The binder covers an exposed strand edge and a neighbouring helix on the sulfurtransferase complex subunit TusB from Candidatus Methylospira mobilis. It is a 67-residue minibinder with one strand and three helices. All structures and binding outcomes here are a model's estimates, not measurements.

Target: MSTLHLLSQPQALEACLSRAEEGDVVLILGAGALVCRHPEKCATRINLQWRVMRDALEMHGITEARLPHSLQCIDYAAFVDLAAAASRCLSWF

Starting binder: MRVYEFESDPERAEILRGVRAIFEPKPGEPDTPAGILRRFERARDSFSEEQLEVIYELFRALFPEFQ

Backbone model:
């Protein structure tokens, strides 16, 4: 019973984290990728599963190799897999 | 800030697995929203009403401008 959180704007990060619970997935997409330039919360909220869309990183010029290991880069097919496994999905934008 | 919410269950999860292919780029195709929409448009007539509903929910979740 886990929630998939979709974070598409960086300013929604704190609201998303205030609702996210242990075992939830946070998938960063679109403009949300700007969060990855300062990924401190991804590295410290280790009770969450962190993912980021590859195209979002590319759009914002962020190098995947420089991200913390806890932040996994994925594609859209993997997003569908996450949505199928989650009990619900919340989109933050 | 806007929050969009939908629930998933075993039946919906199985439908998601059935539509997964439009989210996979063919070799040489970009893995982008435009590519997804193109593949969807080419295959639209092959989807059931239930599959279409799930696909549109995914589009609303992925693409905030989509209604």
């Amino acid at each position: 019973m886990s929630t998939l959180h979709l974070l598409s704007q960086p300013q929604a990060l704190e609201a998303c984290l205030s609702r996210a619970e242990e075992g939830d997935v946070v998938l960063i997409l679109g403009a949300g990728a700007l969060v990855c330039r300062h990924p401190e919360k991804c590295a410290t909220r280790i009770n969450l599963q962190w993912r980021v869309m590859r195209d979002a990183l590319e759009m914002h010029g962020i190098t995947e190799a420089r991200l913390p290991h806890s932040l996994q880069c994925i594609d859209y097919a993997a997003f569908v897999d996450l949505a199928a496994a989650a009990s619900r999905c919340l989109s933050w934008f | 800030m806007r929050v969009y919410e939908f629930e998933s269950d075993p039946e919906r999860a199985e439908i998601l697995r059935g539509v997964r292919a439009i989210f996979e780029p063919k070799p040489g195709e970009p893995d982008t929203p435009a590519g997804i929409l193109r593949r969807f448009e080419r295959a639209r007539d092959s989807f059931s009403e239930e599959q279409l509903e799930v696909i549109y929910e995914l589009f609303r979740a992925l693409f905030p401008e989509f209604q």

Mutations always refer to binder residues, and partners are marked as the target's. Each mutant is built from, and compared with, the best design so far, initially the starting binder.

Arg20 lies on target Ala77 and Val80 and forms a salt bridge with Asp81, while Leu58 touches target Phe79. Is the Arg20Met, Leu58Asn mutant a weaker or stronger partner?

Prediction: Much weaker, it appears. The model cannot place it reliably. Losing a charge pair and making a hydrophobic contact polar could both contribute.

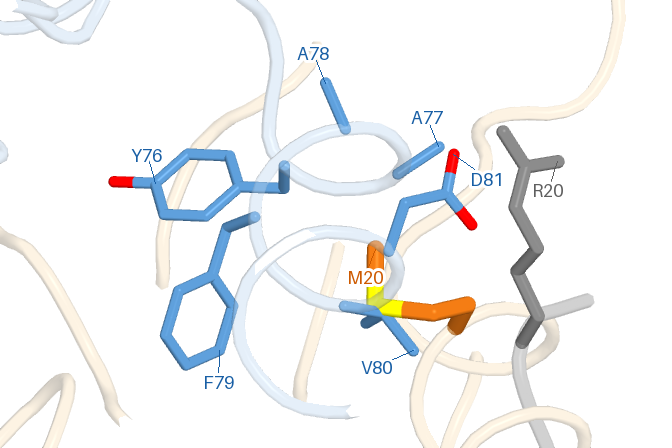
Arg20Met, overlaid on the earlier pose near target Val80 and Asp81, with the old side chain gray, the new orange and target residues blue. Each close-up shows one of several predicted models, with close polar atoms joined by dashes; the text goes by what most predictions agree on, which may be fewer bonds.

Arg2 pairs its backbone with target Phe93, Glu5 forms a salt bridge with target Arg88, and Phe23 covers target Tyr76 and Val80. Is binding better after Arg2Tyr, Glu5Phe and Phe23Leu?

Prediction: No, far worse. Tyr2 moves to target Arg19 and Trp92, Phe5 pairs with target Cys89, and Leu23 keeps only Val80. The strand seems to slip out of register, losing its salt bridge.

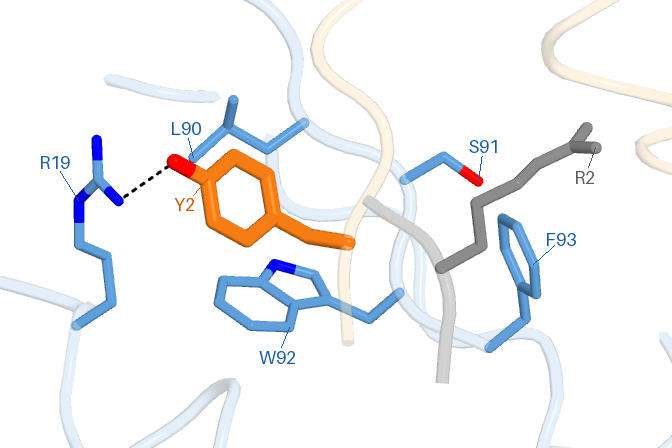
Arg2Tyr near target Arg19, Trp92 and Phe93.

Ala13 rests on target Ala84, Arg20 bridges to target Asp81, and Pro33 meets target Tyr76. What follows from Ala13Gly, Arg20Asn and Pro33Val?

Prediction: Severely impaired binding. Gly13 and Val33 only graze the target, and Asn20 retains just target Val80. Shorter side chains at 13 and 20 probably loosen the fit between helices.

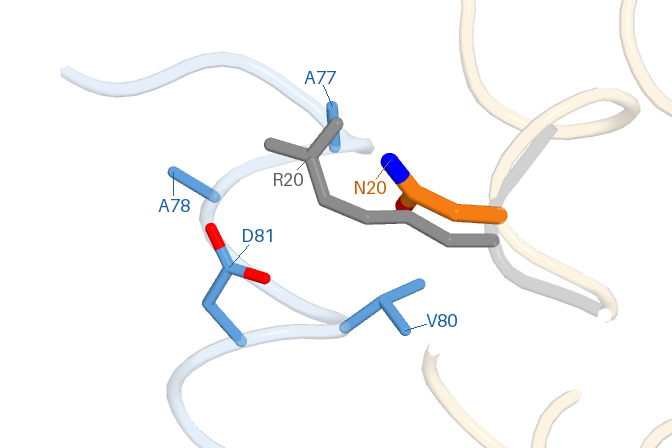
Arg20Asn near target Val80 and Asp81.

Arg2 and Tyr4 make backbone hydrogen bonds with target Phe93 and Ser91. Is the binder worse after Arg2His and Tyr4Met?

Prediction: No, it binds about the same. His2 still touches Phe93, but both backbone bonds disappear. The contacts do not explain this tolerance.

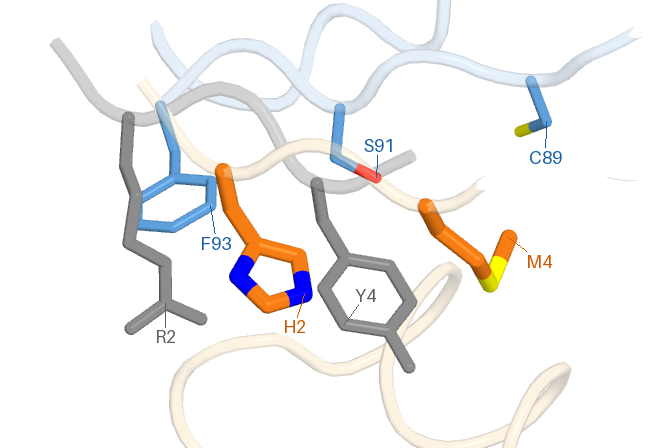
Arg2His and Tyr4Met near target Ser91 and Phe93, with the old binder overlaid on the new pose.

Met1 touches target Ala12, Ala15 and Trp92, and Arg20 pairs with target Asp81. How does the Met1Tyr, Arg20His mutant bind?

Prediction: More weakly. Tyr1 keeps the same partners, while His20 hydrogen-bonds to Asp81 and the backbone of target Ala77. Mostly uncharged histidine may be a poor substitute for arginine opposite an aspartate.

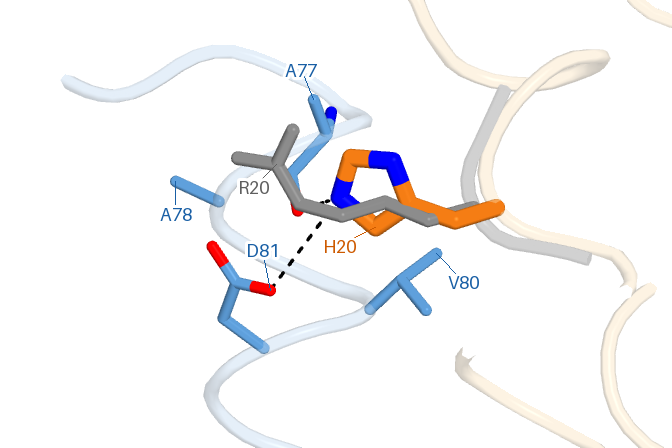
Arg20His near target Ala77 and Asp81.

Pro33 sits against target Tyr76, and Pro64 against target Phe93. How do Pro33Asn and Pro64Asp affect the bound state?

Prediction: It is essentially unaltered. Neither new residue holds a contact, but binder Phe63 now reaches Tyr76. The proline contacts may be dispensable, or this gain may compensate.

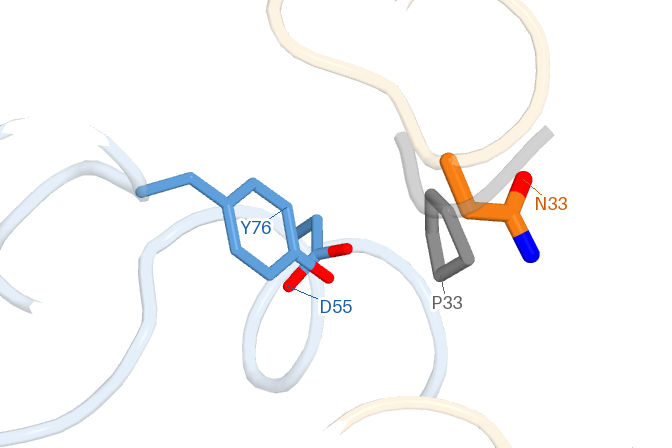
Pro33Asn near target Asp55 and Tyr76.

Arg2 pairs with target Phe93, and Leu62 nestles against target Tyr76 and Phe79. Do Arg2Thr and Leu62Ile make a weaker or stronger partner?

Prediction: Apparently neither. Thr2 preserves the pairing, and Ile62 keeps both rings and adds target Leu29. Backbone bonds need no particular side chain, and isoleucine retains leucine's hydrophobic bulk.

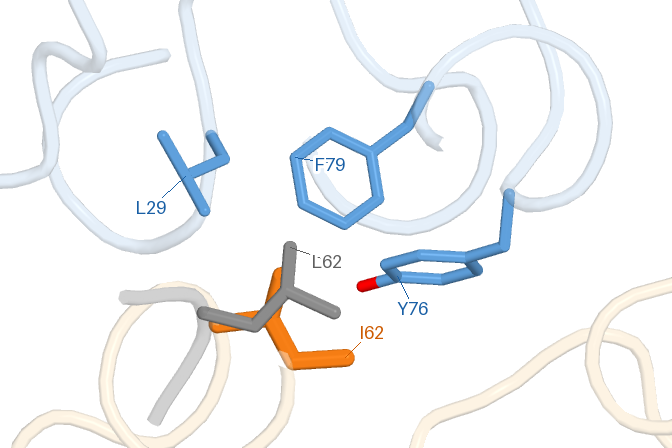
Leu62Ile near target Leu29, Tyr76 and Phe79.

Met1 contacts target Ala12, Ala15 and Trp92, while Ser8, just past the strand, bonds to the backbone of target Ser87. Is binding better after Met1Ile and Ser8Thr?

Prediction: Better, yes, and both mutations carry forward. Ile1 keeps only Ala12. Thr8 retains Ser87, hydrogen-bonds to the backbone of target Ala83 and touches Ala84. Threonine's extra methyl may improve the fit, though neither mutation is tested alone.

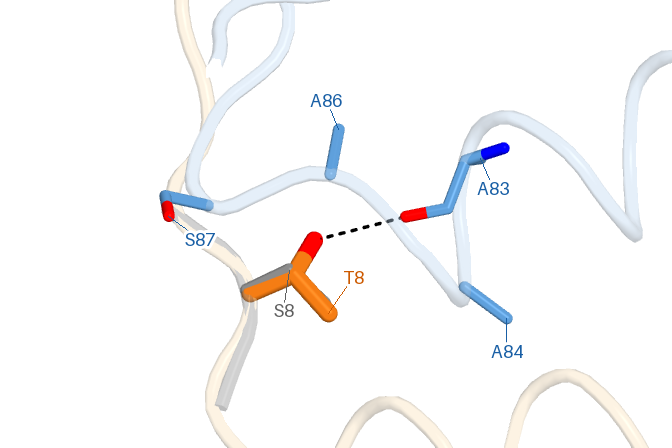
Ser8Thr near target Ala83, Ala84 and Ser87.

Tyr4 pairs with target Ser91, and Asp31 lies near the similarly charged target Asp75. What is the outcome of Tyr4Met with Asp31Phe?

Prediction: Greatly impaired binding. Met4 keeps the pairing and adds target Phe93, while Phe31 takes binder Pro33's place against target Tyr76. Since Met4 was tolerated in an earlier mutant, the bulky Phe31 is the likelier cause, despite removing a repulsion.

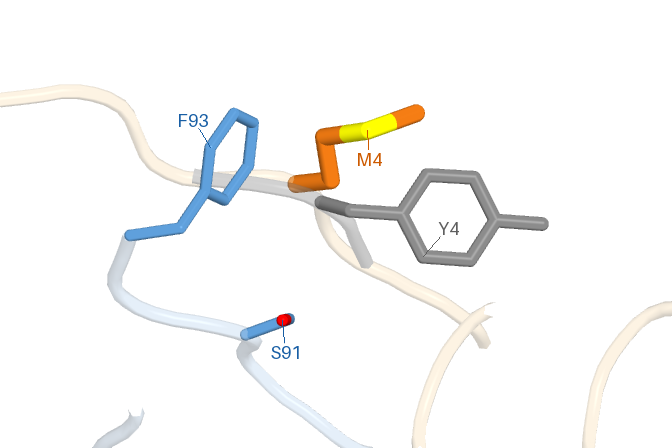
Tyr4Met near target Ser91 and Phe93.

Phe6 pairs with and leans on target Cys89, Glu57 has no lasting partner, and Leu62 touches target Leu29, Tyr76 and Phe79. Do Phe6Arg, Glu57Arg and Leu62Val leave a worse binder?

Prediction: Yes, it binds worse. Arg6 keeps only the backbone bond, Arg57 finds no partner, and Val62 retains all three. Losing the ring at 6 and some bulk at 62 may weaken hydrophobic packing.

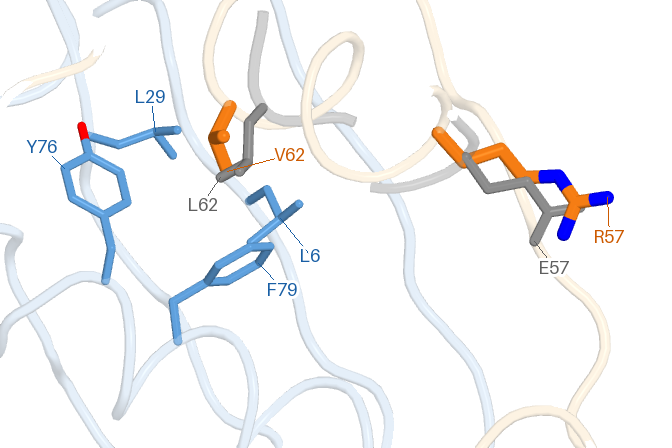
Leu62Val and Glu57Arg, with target Leu29, Tyr76 and Phe79.

Tyr4 bonds to the backbone of target Ser91, and Leu16 lies on target Ala83 and Ala84. How does the Tyr4Glu, Leu16Arg mutant compare?

Prediction: It binds far more weakly. Both positions keep those contacts, although binder Thr8 leaves the two alanines. Putting arginine's charge against this nonpolar patch is plausibly costly, and Glu4 may contribute.

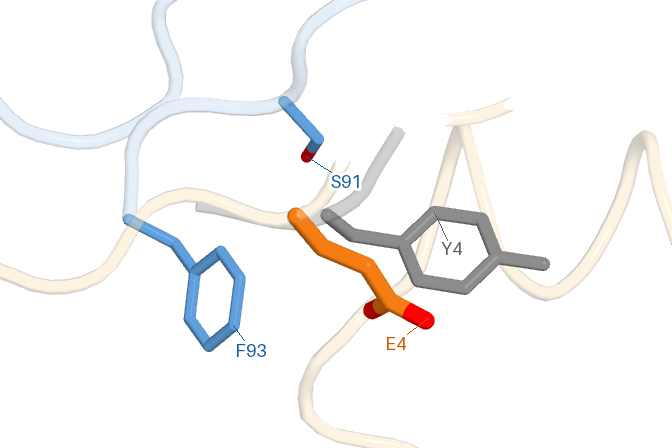
Tyr4Glu near target Ser91 and Phe93.

Phe6 meets target Cys89, Thr8 engages target Ala83, Ala84 and Ser87, and Pro64 touches target Phe93. What do Phe6Tyr, Thr8Tyr and Pro64Thr do to the bound state?

Prediction: They destabilise it. Tyr6 gains a hydrogen bond to Ala83, Tyr8 keeps only Ser87, and Thr64 loses contact. Tyrosine may be too large for the turn at 8.

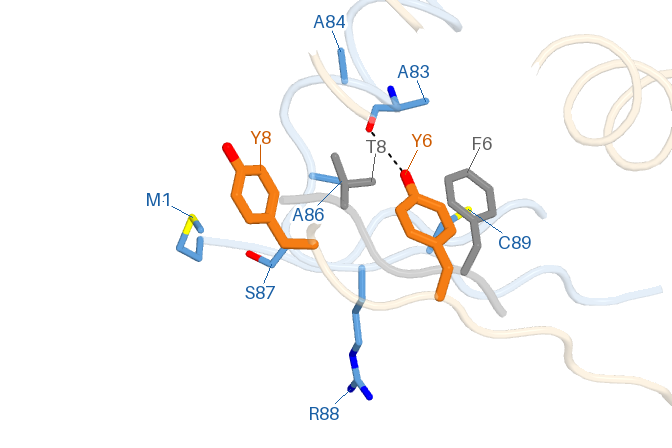
Thr8Tyr and Phe6Tyr near target Ala83, Ser87 and Cys89.

Tyr4 pairs with target Ser91, Phe23 covers target Tyr76 and Val80, and Thr32 skims target Asp55 and Tyr76. Is the Tyr4Leu, Phe23Tyr, Thr32Ser mutant weaker or stronger?

Prediction: Weaker, it appears. Those contacts survive, and Tyr23 adds a backbone bond with target Ala77, so they offer no clear explanation.

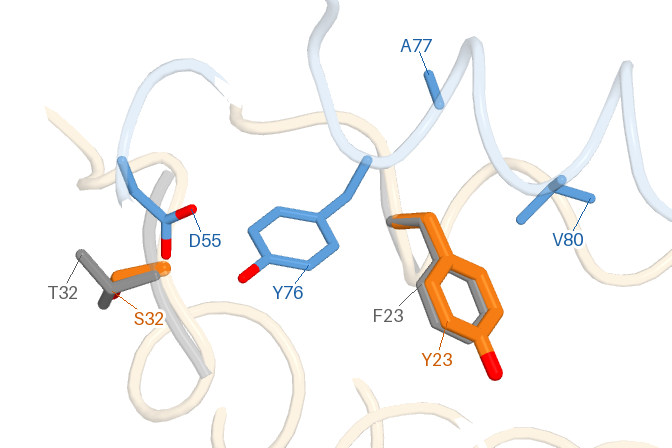
Phe23Tyr and Thr32Ser near target Asp55, Tyr76 and Val80.

Glu5 bridges to target Arg88, Ala13 touches target Ala84, and Ala61 hydrogen-bonds through its backbone to target Ser91. Is binding better after Glu5Ser, Ala13Asp and Ala61Val?

Prediction: No, it is worse. Val61 adds packing with target Leu6 and Ser91, but Ser5 loses the salt bridge and Asp13 sets a charge against Ala84. Those costs probably outweigh the gain.

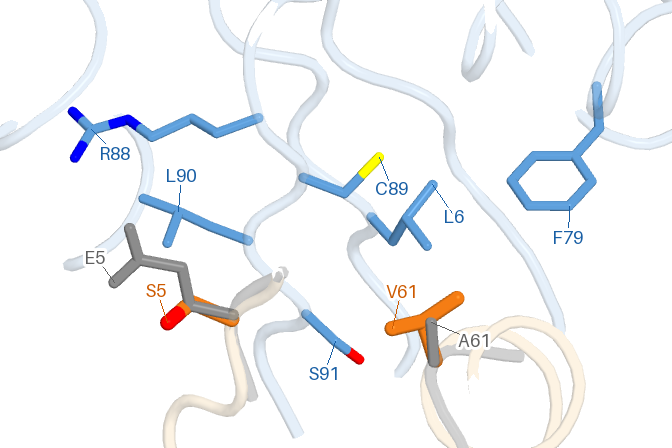
Ala61Val and Glu5Ser near target Leu6, Arg88 and Ser91.

Thr8 engages target Ala83, Ala84 and Ser87, Thr32 brushes target Asp55 and Tyr76, and Ala61 bonds to target Ser91. What results from Thr8Gly, Thr32Met and Ala61His?

Prediction: Badly impaired binding. Gly8 keeps only the Ser87 backbone bond, and Met32 remains peripheral. His61 presses on target Leu6 and Ser91 without the hydrogen bond. A floppier turn and crowding at 61 are plausible causes.

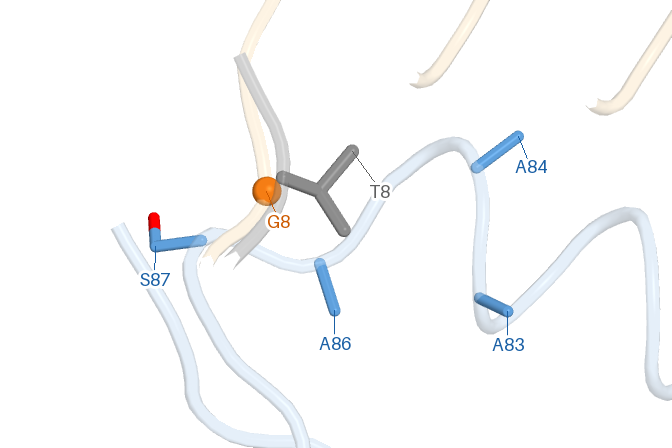
Thr8Gly near target Ala83, Ala84 and Ser87.

Phe6 rests on target Cys89, Glu7 grazes target Ser87 and Arg88, and Pro33 touches target Tyr76. Is the binder worse after Phe6Tyr, Glu7Ser and Pro33Val?

Prediction: Yes, much worse. Tyr6 and Ser7 keep similar contacts, while Val33 recedes from Tyr76. That hardly explains the drop, since Asn33 was tolerated without that contact. Tyr6 and Val33 each appeared in another weakened mutant, so either is suspect.

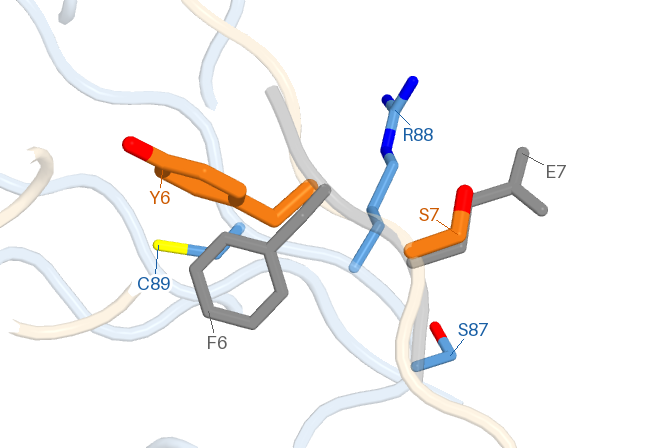
Phe6Tyr and Glu7Ser near target Arg88 and Cys89.

Arg2 pairs with target Phe93, Glu24 scarcely reaches target Ala77, and Tyr56 has no stable partner. How does the Arg2His, Glu24Ala, Tyr56Arg mutant bind?

Prediction: More tightly, and all three mutations are kept. Contacts at these positions hardly change. Elsewhere, binder Tyr4 settles onto target Ser91 and Leu16 regains target Val80, while Thr8 trades target Ala83 and Ala84 for closer contact with Ser87. The benefit may be indirect, and no single mutation can be credited.

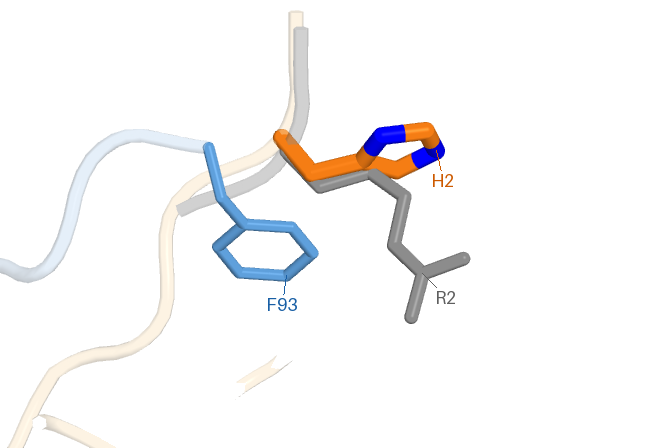
Arg2His beside target Phe93.

The best design overall carries Met1Ile, Arg2His, Ser8Thr, Glu24Ala and Tyr56Arg, and is predicted to bind far better than the starting binder.

Final binder: IHVYEFETDPERAEILRGVRAIFAPKPGEPDTPAGILRRFERARDSFSEEQLEVIRELFRALFPEFQ

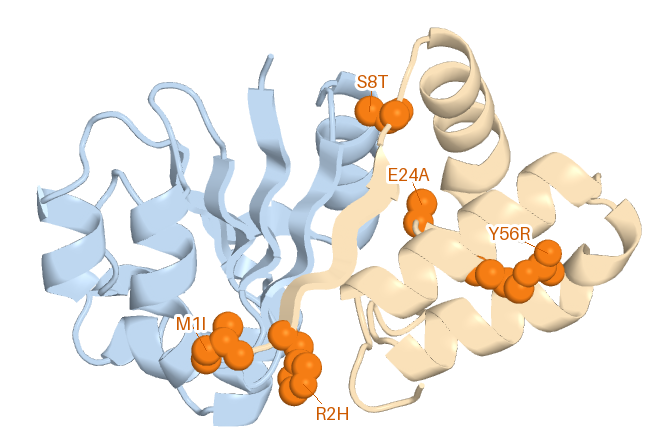
The final complex, with the target pale blue, the binder pale orange and changed side chains as orange spheres.

What does this target want? Every mutant combines changes, so preferences at single positions are inferences. The predictions favour a strand whose positions 2, 4, 6 and 8 pair with target Phe93, Ser91, Cys89 and Ser87. Position 2 accepts several side chains. The favoured choices are Phe6 on target Cys89, acidic Glu5 opposite target Arg88, and a small threonine at 8.

Along the target's helix, the predictions favour Arg20 opposite Asp81, with nonpolar Ala13, Leu16 and Phe23 covering its alanines, Val80 and Tyr76. Binder Leu58 and a leucine or isoleucine at 62 suit target Phe79, and small Ala61 fits beside target Ser91.

They disfavour removing either salt bridge, placing charges at 6, 13 or 16, using glycine or tyrosine at 8, and adding bulk at 31 or 61.